The target is a bacterial thioesterase domain-containing protein.

Target sequence: MQFTTFNEQVAEQLKSAAETTGGLAGYLGFRHTEFAAGRLVAEMDARDDLKTPFGNLHGGCLSAMVDHCLGVVFYPVIPLGSWVATTEFKLNLLRPVSSGTCVATAEIIALGRTSGVARIDICNDGRAVCVRPREPSPSSHRRRAPDVGKENRRFVGSCGRARAHGRRAGAGRRPLPL

Starting antibody Fv, numbered sequentially along each chain: VH: QVQLQESGPGLVKPSETLSLTCTVSGFSISKYHLHWVRQAPGKGLEWLGVIDNDGTTYYNTPFTSRLTISVDTSKNQFSLKLSSVTAADTAVYYCARAHNRFLLHWGQGTLVTVSS VL: EIVLTQSPDFQSVTPKEKVTITCRASQSVISFLHWYQQKPDQSPKLLIKHASVRASGIPSRFSGSGSGTDFTLTINSLEAEDAATYYCQQSVSKLRTFGQGTKLEIK

The predicted pose of the binder on its target:
């Protein structure tokens, strides 16, 4: 998807806002490492105080990372004075995260006047966390059912949707949601 | 490759202004937080201040009246000025680039001696 | 001001030993606590970020732990090249502070 505008100043302000200690993004230690038209790369370290008692990063941290990227990726490419509210996202957790750094890549895949859709993928230390189920071989005559009894492991892969709100005539600017 | 290099006079007289420049390569200074840290001979590291990617400055409390950090984006440089120096300001001065909250890339350091 | 107090100030150590350095903060820094190594006549080098996450290229013998006010840097099997001064640094505040340093020397 191509964009005709990119407000770099908005992108830098959002980087600074994400790095404060006063909000959830700051508490979780998010950092933006790339921000371009329709694309955001963000990082979060899997530090010990974000882990469950079983030693894995809490899935809520990954969910917060997805929601953050979904709420932020649109602002440099929508009109000033517009704001975004997340309406929904789906999170597919495929593998546990026990150490290292999580890297989220958000890409806008559709942007209309009143809504937008972005895909967010998260990797941990270079390992893909979104893994498609293996499809049955075309040479197989029997469908193999998914193995539902396997050990649960947490992975992240999502496709999110955000809604962009335009500025109304005579209305003041609204705060940017995070 | 990311590189930072401090430069400036190695000797400054008491009561004058210490002025240093950090020249950077491999990145745009407008995208990162840029720090100054010093180390008096035989002593520990002392954080002086930062200029954030949006141009906002924060200075260590003892230096708020004497310290100025600024950027020159056209030269890919940022600078430190410390006014009214004394012998207590003799130190190795480092510039550093933060990646968010930690100082990942450091310059080599330059010794500044304050002496008459 | 957030004061970071390291312990010990100095330690003479033997290769292959496990070495533990502590950093205590005067108030909670959550996990925004980082460890640096400085060898003689060199710039500091980042070892551990956010209390427990090794920086890229740092050997696995280095590890960090803790949250809140009490933090530990561990070198699990000391090597001769690890003789250096170690600093903790907090970044919960925009006004960063360093610990006073811990010097490790080889016996």
């Amino acid at each position: 998807m191509q964009f005709t505008t990119f407000n770099e100043q908005v992108a830098e302000q959002l980087k600074s806002a994400a790095e404060t200690t006063g909000g959830l993004a700051g508490y979780l230690g998010f950092r933006h490492t790339e921000f371009a038209a329709g694309r955001l790369v963000a990082e979060m370290d899997a530090r010990d105080d974000l882990k469950t008692p079983f030693g894995n990063l809490h899935g809520g941290c990954l969910s917060a990372m997805v929601d953050h990227c979904l709420g932020v990726v649109f602002y440099p490419v929508i009109p000033l004075g517009s704001w975004v509210a997340t309406t929904e996202f789906k999170l597919n957790l495929l593998r546990p995260v026990s150490s290292g750094t999580c890297v989220a890549t958000a890409e806008i895949i559709a942007l209309g006047r009143t809504s937008g859709v972005a895909r967010i993928d998260i990797c941990n230390d270079g390992r893909a966390v979104c893994v498609r189920p293996r499809e049955p071989s075309p040479s197989s005559h029997r469908r193999r059912a998914p193995d539902v009894g396997k050990e649960n492991r947490r992975f992240v892969g999502s496709c999110g949707r955000a809604r962009a709100h335009g500025r109304r005539a005579g209305a003041g600017r609204r705060p940017l949601p995070l | 490759q990311v590189q930072l290099q401090e430069s400036g006079p190695g000797l400054v007289k008491p009561s004058e202004t210490l002025s240093l420049t950090c020249t950077v390569s491999g990145f745009s200074i407008s995208k990162y937080h840029l720090h100054w840290v010093r180390q008096a001979p035989g002593k520990g590291l002392e954080w002086l201040g930062v200029i954030d990617n949006d141009g906002t400055t924060y200075y260590n409390t003892p230096f708020t009246s004497r310290l100025t950090i600024s950027v020159d984006t056209s030269k890919n440089q940022f600078s430190l000025k410390l006014s009214s120096v004394t012998a207590a300001d003799t130190a190795v001065y480092y510039c550093a680039r933060a990646h968010n909250r930690f100082l990942l890339h450091w310059g080599q350091g330059t010794l500044v001696t304050v002496s008459s | 001001e957030i004061v970071l107090t390291q312990s010990p100030d100095f330690q003479s150590v033997t290769p292959k030993e496990k070495v533990t350095i502590t950093c205590r903060a005067s108030q909670s820094v959550i996990s925004f606590l980082h460890w640096y190594q400085q060898k003689p006549d060199q710039s500091p080098k980042l070892l551990i970020k956010h209390a427990s996450v090794r920086a890229s290229g740092i050997p696995s013998r280095f590890s960090g732990s803790g949250s809140g006010t009490d933090f530990t840097l561990t070198i699990n099997s000391l090597e001769a090249e690890d003789a250096a001064t170690y600093y903790c640094q907090q970044s919960v505040s925009k006004l960063r502070t360093f610990g006073q340093g811990t010097k490790l020397e080889i016996k």

All structures and binding effects are computed rather than measured, and may be mistaken.

For the first variant, heavy-chain F102→Y / light-chain V92→Y, the predicted binding outlook is negative. Both replacements put a phenol in a third hypervariable loop. Neither this variant nor its parent, the starting design, can be placed reliably on the target, so no contact explains the decline.

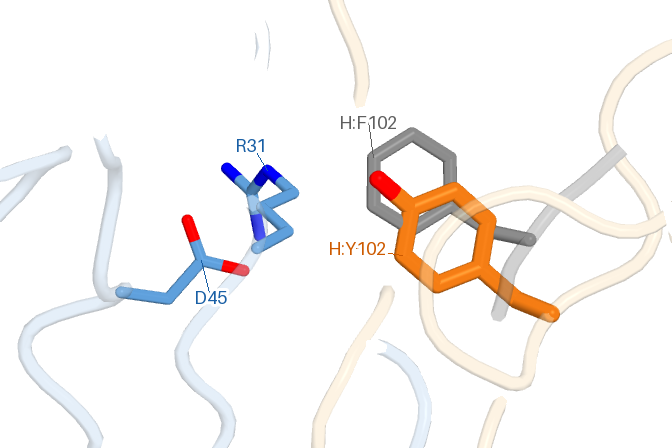
Heavy-chain F102→Y, with the old side chain in gray, the new one in orange and target R31 and D45 in blue. These views use one predicted model apiece and draw its polar contacts as dashes; only those that persist from model to model count as bonds in the text.

Introducing light-chain I30→P / S52→M into the same parent decreases its predicted affinity. Proline restricts the CDR-L1 backbone and methionine removes a hydroxyl from CDR-L2, but the binding mode remains unresolved and neither can be singled out.

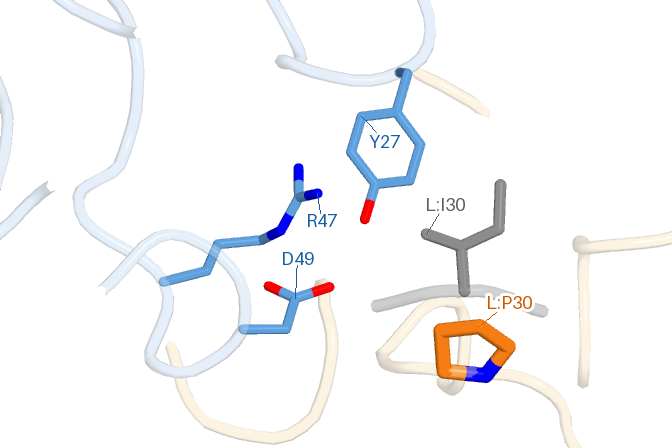
Light-chain I30→P with target Y27, R47 and D49.

The predicted effect of light-chain S31→A on binding is strongly positive. A well-defined complex now emerges, in which this CDR-L1 alanine rests against target R47. Since only a hydroxyl is removed, the site appears to prefer a small nonpolar group, perhaps because a buried hydroxyl would shed water without finding a partner. This variant becomes the parent.

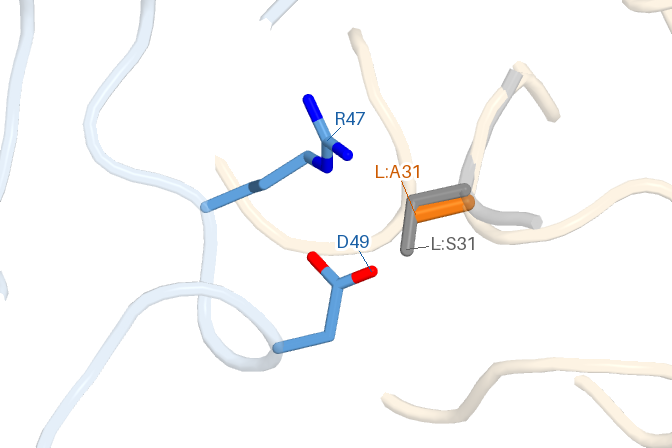
Light-chain S31→A with target R47 and D49.

The heavy-chain K31→S / N100→G variant is predicted to form a tighter complex than the parent. Position 31 trades salt bridges to target E8 and E12 for packing against K15. In CDR-H3, the asparagine lay against target E19 and R31 and hydrogen-bonded to the F30 backbone, whereas glycine only grazes E19 and R31. Neighboring contacts shift: heavy-chain Y32 gains a hydrogen bond to target K15, heavy-chain H33 meets target S16, and heavy-chain N53 moves a hydrogen bond from target E12 to S16. The smaller residues may let the loops settle differently against this helix. Both replacements are carried forward.

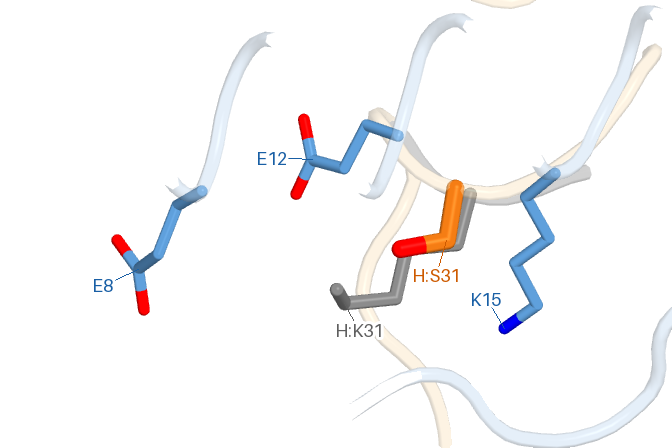
Heavy-chain K31→S with target E8, E12 and K15.

Given heavy-chain S28→T / G100→E, predicted binding drops sharply. In the parent, the serine only brushes target E12 and the glycine sits beside target E19 and R31; the variant has no dependable placement. Repulsion between the new glutamate and E19 is plausible, although the threonine may contribute.

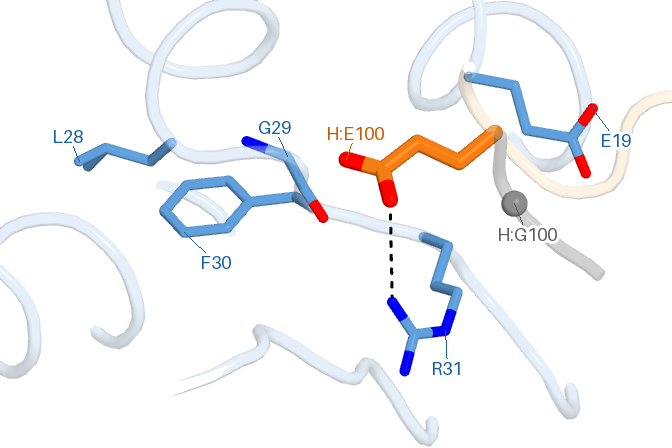
Heavy-chain G100→E with target E19, G29, F30 and R31.

The computed outlook for heavy-chain H33→F / light-chain I30→D is roughly neutral. Phenylalanine keeps the histidine's packing against target S16 and E19 and reaches T20, but forfeits the hydrogen bond to E19. Aspartate retains little of the isoleucine's contact with target Y27, and light-chain H50 loses its packing against target D45. Gains and losses may cancel, and the parent is retained.

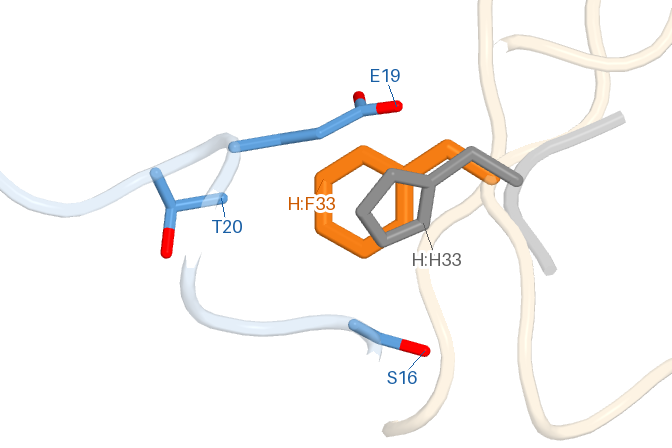
Heavy-chain H33→F with target S16, E19 and T20.

Introducing heavy-chain H99→W / light-chain V53→Y greatly decreases modelled affinity. The parent's histidine lies against target R31 and hydrogen-bonds to E43, while its valine fits against target D45, R47 and G100. No clear binding mode survives, suggesting that at least one of these sites cannot accommodate the larger aromatic side chain.

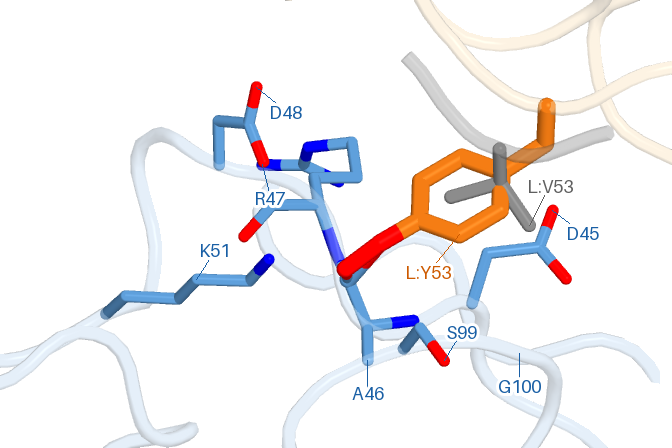
Light-chain V53→Y with target D45, R47, D48 and G100.

The expected effect of heavy-chain H99→Q / light-chain A31→K is strongly negative, and the complex is no longer well defined. Glutamine can form hydrogen bonds but may not reproduce the histidine's fit against target R31 and E43. Lysine brings length and positive charge to the spot where alanine meets target R47. Either change could be responsible.

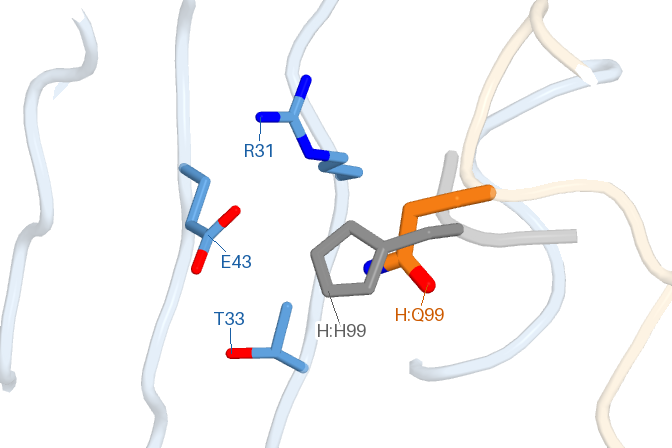
Heavy-chain H99→Q with target R31, T33 and E43.

The heavy-chain N53→H / G100→Y variant is modelled as binding less tightly than the parent. Tyrosine covers target A18, E19, G29 and R31, much more surface than glycine touched. Histidine, however, merely leans on target S16, where asparagine hydrogen-bonded to both S16 and the E12 backbone. Heavy-chain S31 and Y32 also release target K15. The added CDR-H3 packing apparently fails to offset these losses along the helix.

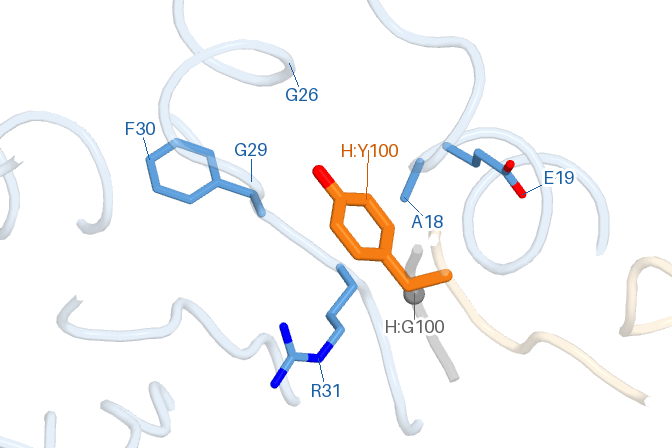
Heavy-chain G100→Y with target A18, E19, G29 and R31.

With heavy-chain G100→Q / light-chain S52→Q, computed binding falls steeply. The parent's CDR-L2 serine sits against target D48 and hydrogen-bonds to its backbone, a close arrangement that glutamine may be too long to preserve. The other glutamine adds bulk near target E19 and R31. The variant cannot be positioned reliably, so both explanations remain tentative.

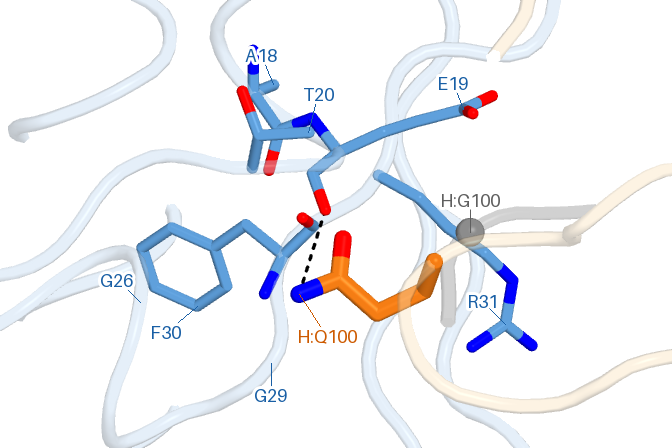
Heavy-chain G100→Q with target A18, E19, G29 and R31.

For heavy-chain Y32→E / G100→Y, the predicted outlook is negative. The new tyrosine again spreads over target E19, G29 and R31. Glutamate loses the former tyrosine's hydrogen bond to target K15 and finds no lasting contact, despite the complementary charge. Heavy-chain S31 also leaves that lysine, and heavy-chain R101 loses its hydrogen bond to the target G26 backbone. Once more, filling position 100 accompanies lost contacts in CDR-H1.

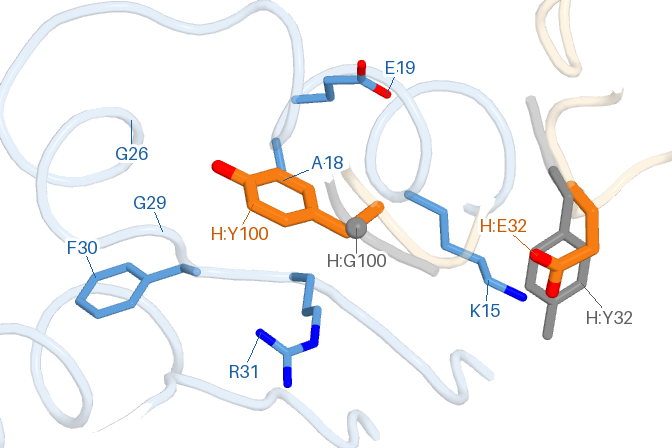
Heavy-chain Y32→E / G100→Y with target K15, E19, G29 and R31.

Introducing heavy-chain H99→A / G100→S markedly lowers predicted affinity. Alanine keeps neither the histidine's packing against target R31 nor its hydrogen bond to E43. Serine does contact R31, but CDR-H1 loses interactions with target K15 and S16. Tryptophan, glutamine and alanine at heavy-chain position 99 all accompany large declines, which suggests a specific need for histidine, although each comes with a second replacement.

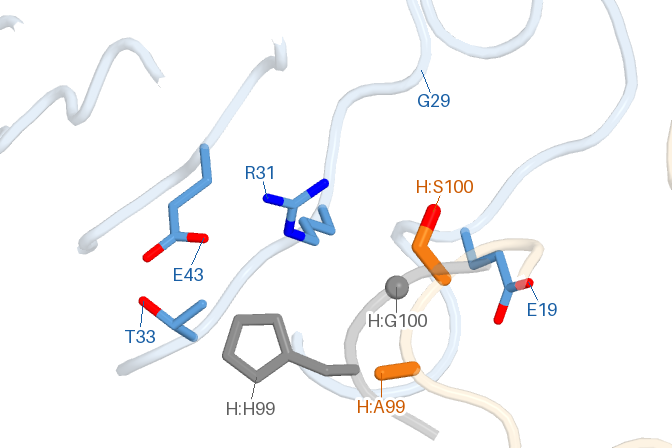
Heavy-chain H99→A / G100→S with target E19, R31 and E43.

The computed effect of light-chain S52→E alone is strongly negative. The serine that hydrogen-bonds to the target D48 backbone gives way to a longer, acidic side chain beside that aspartate, and the binding mode becomes uncertain. Charge repulsion may contribute, but neutral methionine and glutamine also appear in poorer variants, so loss of the compact hydroxyl side chain is the more general inference.

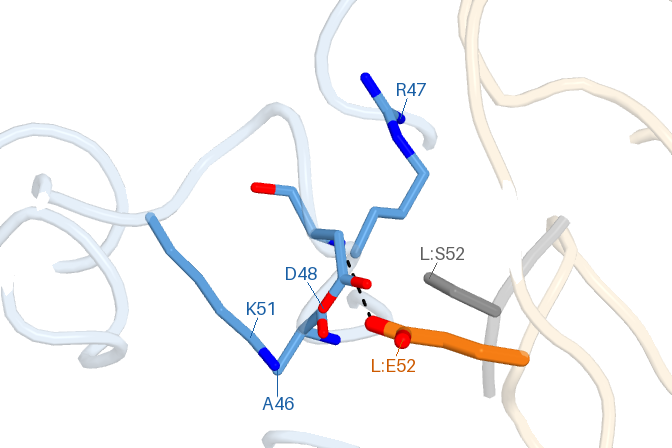
Light-chain S52→E with target A46, R47, D48 and K51.

The light-chain A31→H variant is expected to bind far less tightly than the parent. An imidazole replaces the methyl group that touches target R47, and no well-defined complex remains. Together with the serine and lysine results, this suggests that the position needs a side chain that is both small and nonpolar.

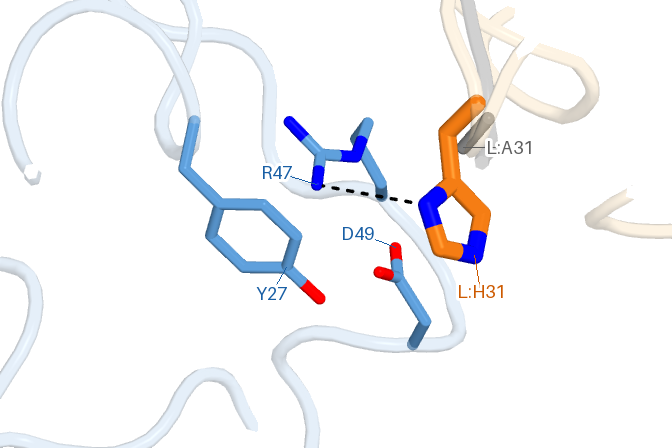
Light-chain A31→H with target Y27, R47 and D49.

Given heavy-chain S30→N / S31→K, predicted binding rises. Asparagine gives up the serine's hydrogen bond to target E12 and only skims E8 and E12. At position 31, where serine packed against target K15, the restored lysine forms salt bridges to both glutamates and a backbone hydrogen bond to K15. Heavy-chain N53 switches back from target S16 to E12, and light-chain F32 gains contact with target G29. In exchange, heavy-chain Y32 loses its bond to target K15, and heavy-chain H33 its packing against target E19.

Charge pairing plausibly drives the gain, though the asparagine's share is unknown. The result also hints that the earlier heavy-chain K31→S / N100→G improvement owed more to the glycine. Both new replacements enter the parent.

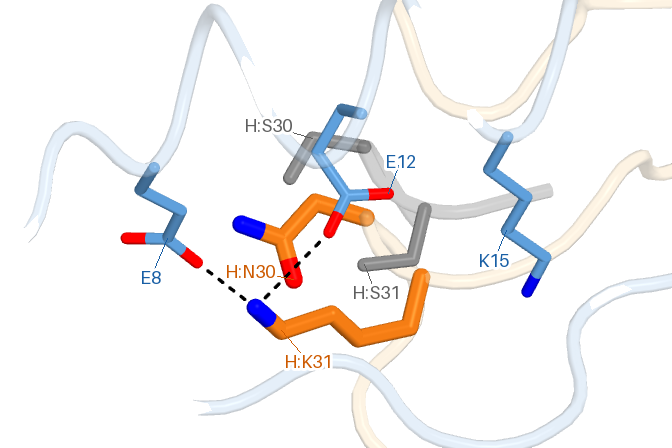
Heavy-chain S30→N / S31→K with target E8, E12 and K15.

On this parent, the modelled outlook for heavy-chain F102→Y / light-chain V92→D is negative. Tyrosine preserves the ring's packing against target R31 and adds a hydrogen bond to it. Aspartate, however, abandons the valine's contact with target T21, and heavy-chain R101 loses its hydrogen bond to the target E19 backbone. These losses appear to outweigh the new bond, and neither replacement is kept.

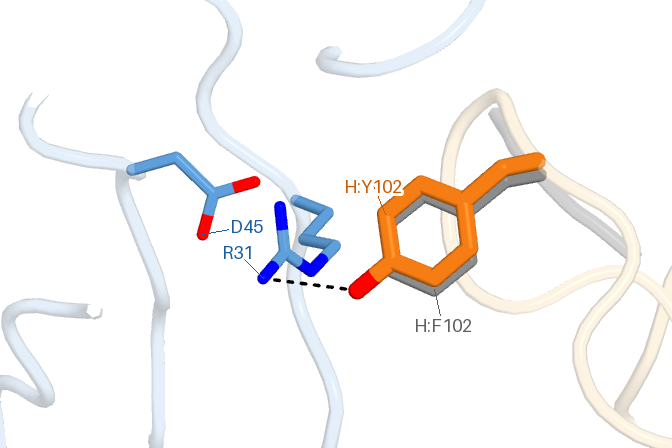
Heavy-chain F102→Y with target R31 and D45.

The best design overall therefore differs from the start by heavy-chain S30→N / N100→G and light-chain S31→A. It is predicted to bind far better, through a confidently modelled interface.

Final sequence: VH: QVQLQESGPGLVKPSETLSLTCTVSGFSINKYHLHWVRQAPGKGLEWLGVIDNDGTTYYNTPFTSRLTISVDTSKNQFSLKLSSVTAADTAVYYCARAHGRFLLHWGQGTLVTVSS VL: EIVLTQSPDFQSVTPKEKVTITCRASQSVIAFLHWYQQKPDQSPKLLIKHASVRASGIPSRFSGSGSGTDFTLTINSLEAEDAATYYCQQSVSKLRTFGQGTKLEIK

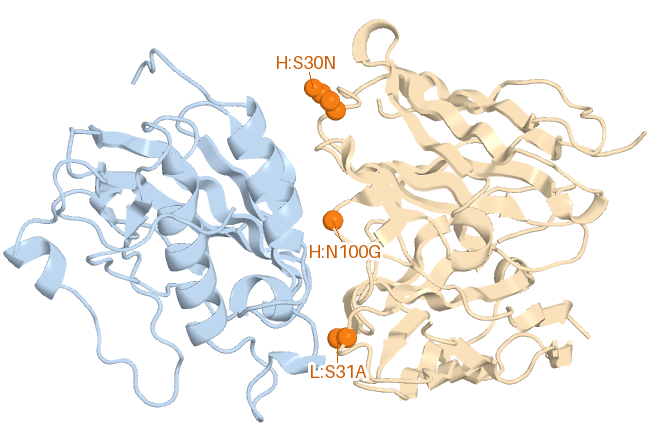
The whole final complex, with the target in pale blue, the binder in pale orange and side chains that differ from the start as orange spheres.

The predictions favor a heavy chain that meets the target's E8–E19 stretch with charged and polar groups: K31 for salt bridges, and H33, D52, N53 and R101 for hydrogen bonds, although phenylalanine appears tolerable at position 33. They also favor the rings of heavy-chain H99 and F102 against target R31, with the histidine bonded to target E43, and glycine at heavy-chain position 100.

In the light chain, the clearest preferences are for small residues: alanine at 31 against target R47, and serine at 52 against the target D48 backbone. Light-chain K49, H50 and V53 engage target D45, light-chain I30 and F32 cover target Y27, and light-chain V92 meets target T21. The predictions argue against bulk or charge at light-chain positions 31 and 52, and against adding contacts at heavy-chain position 100 at the expense of those the neighboring loops already make.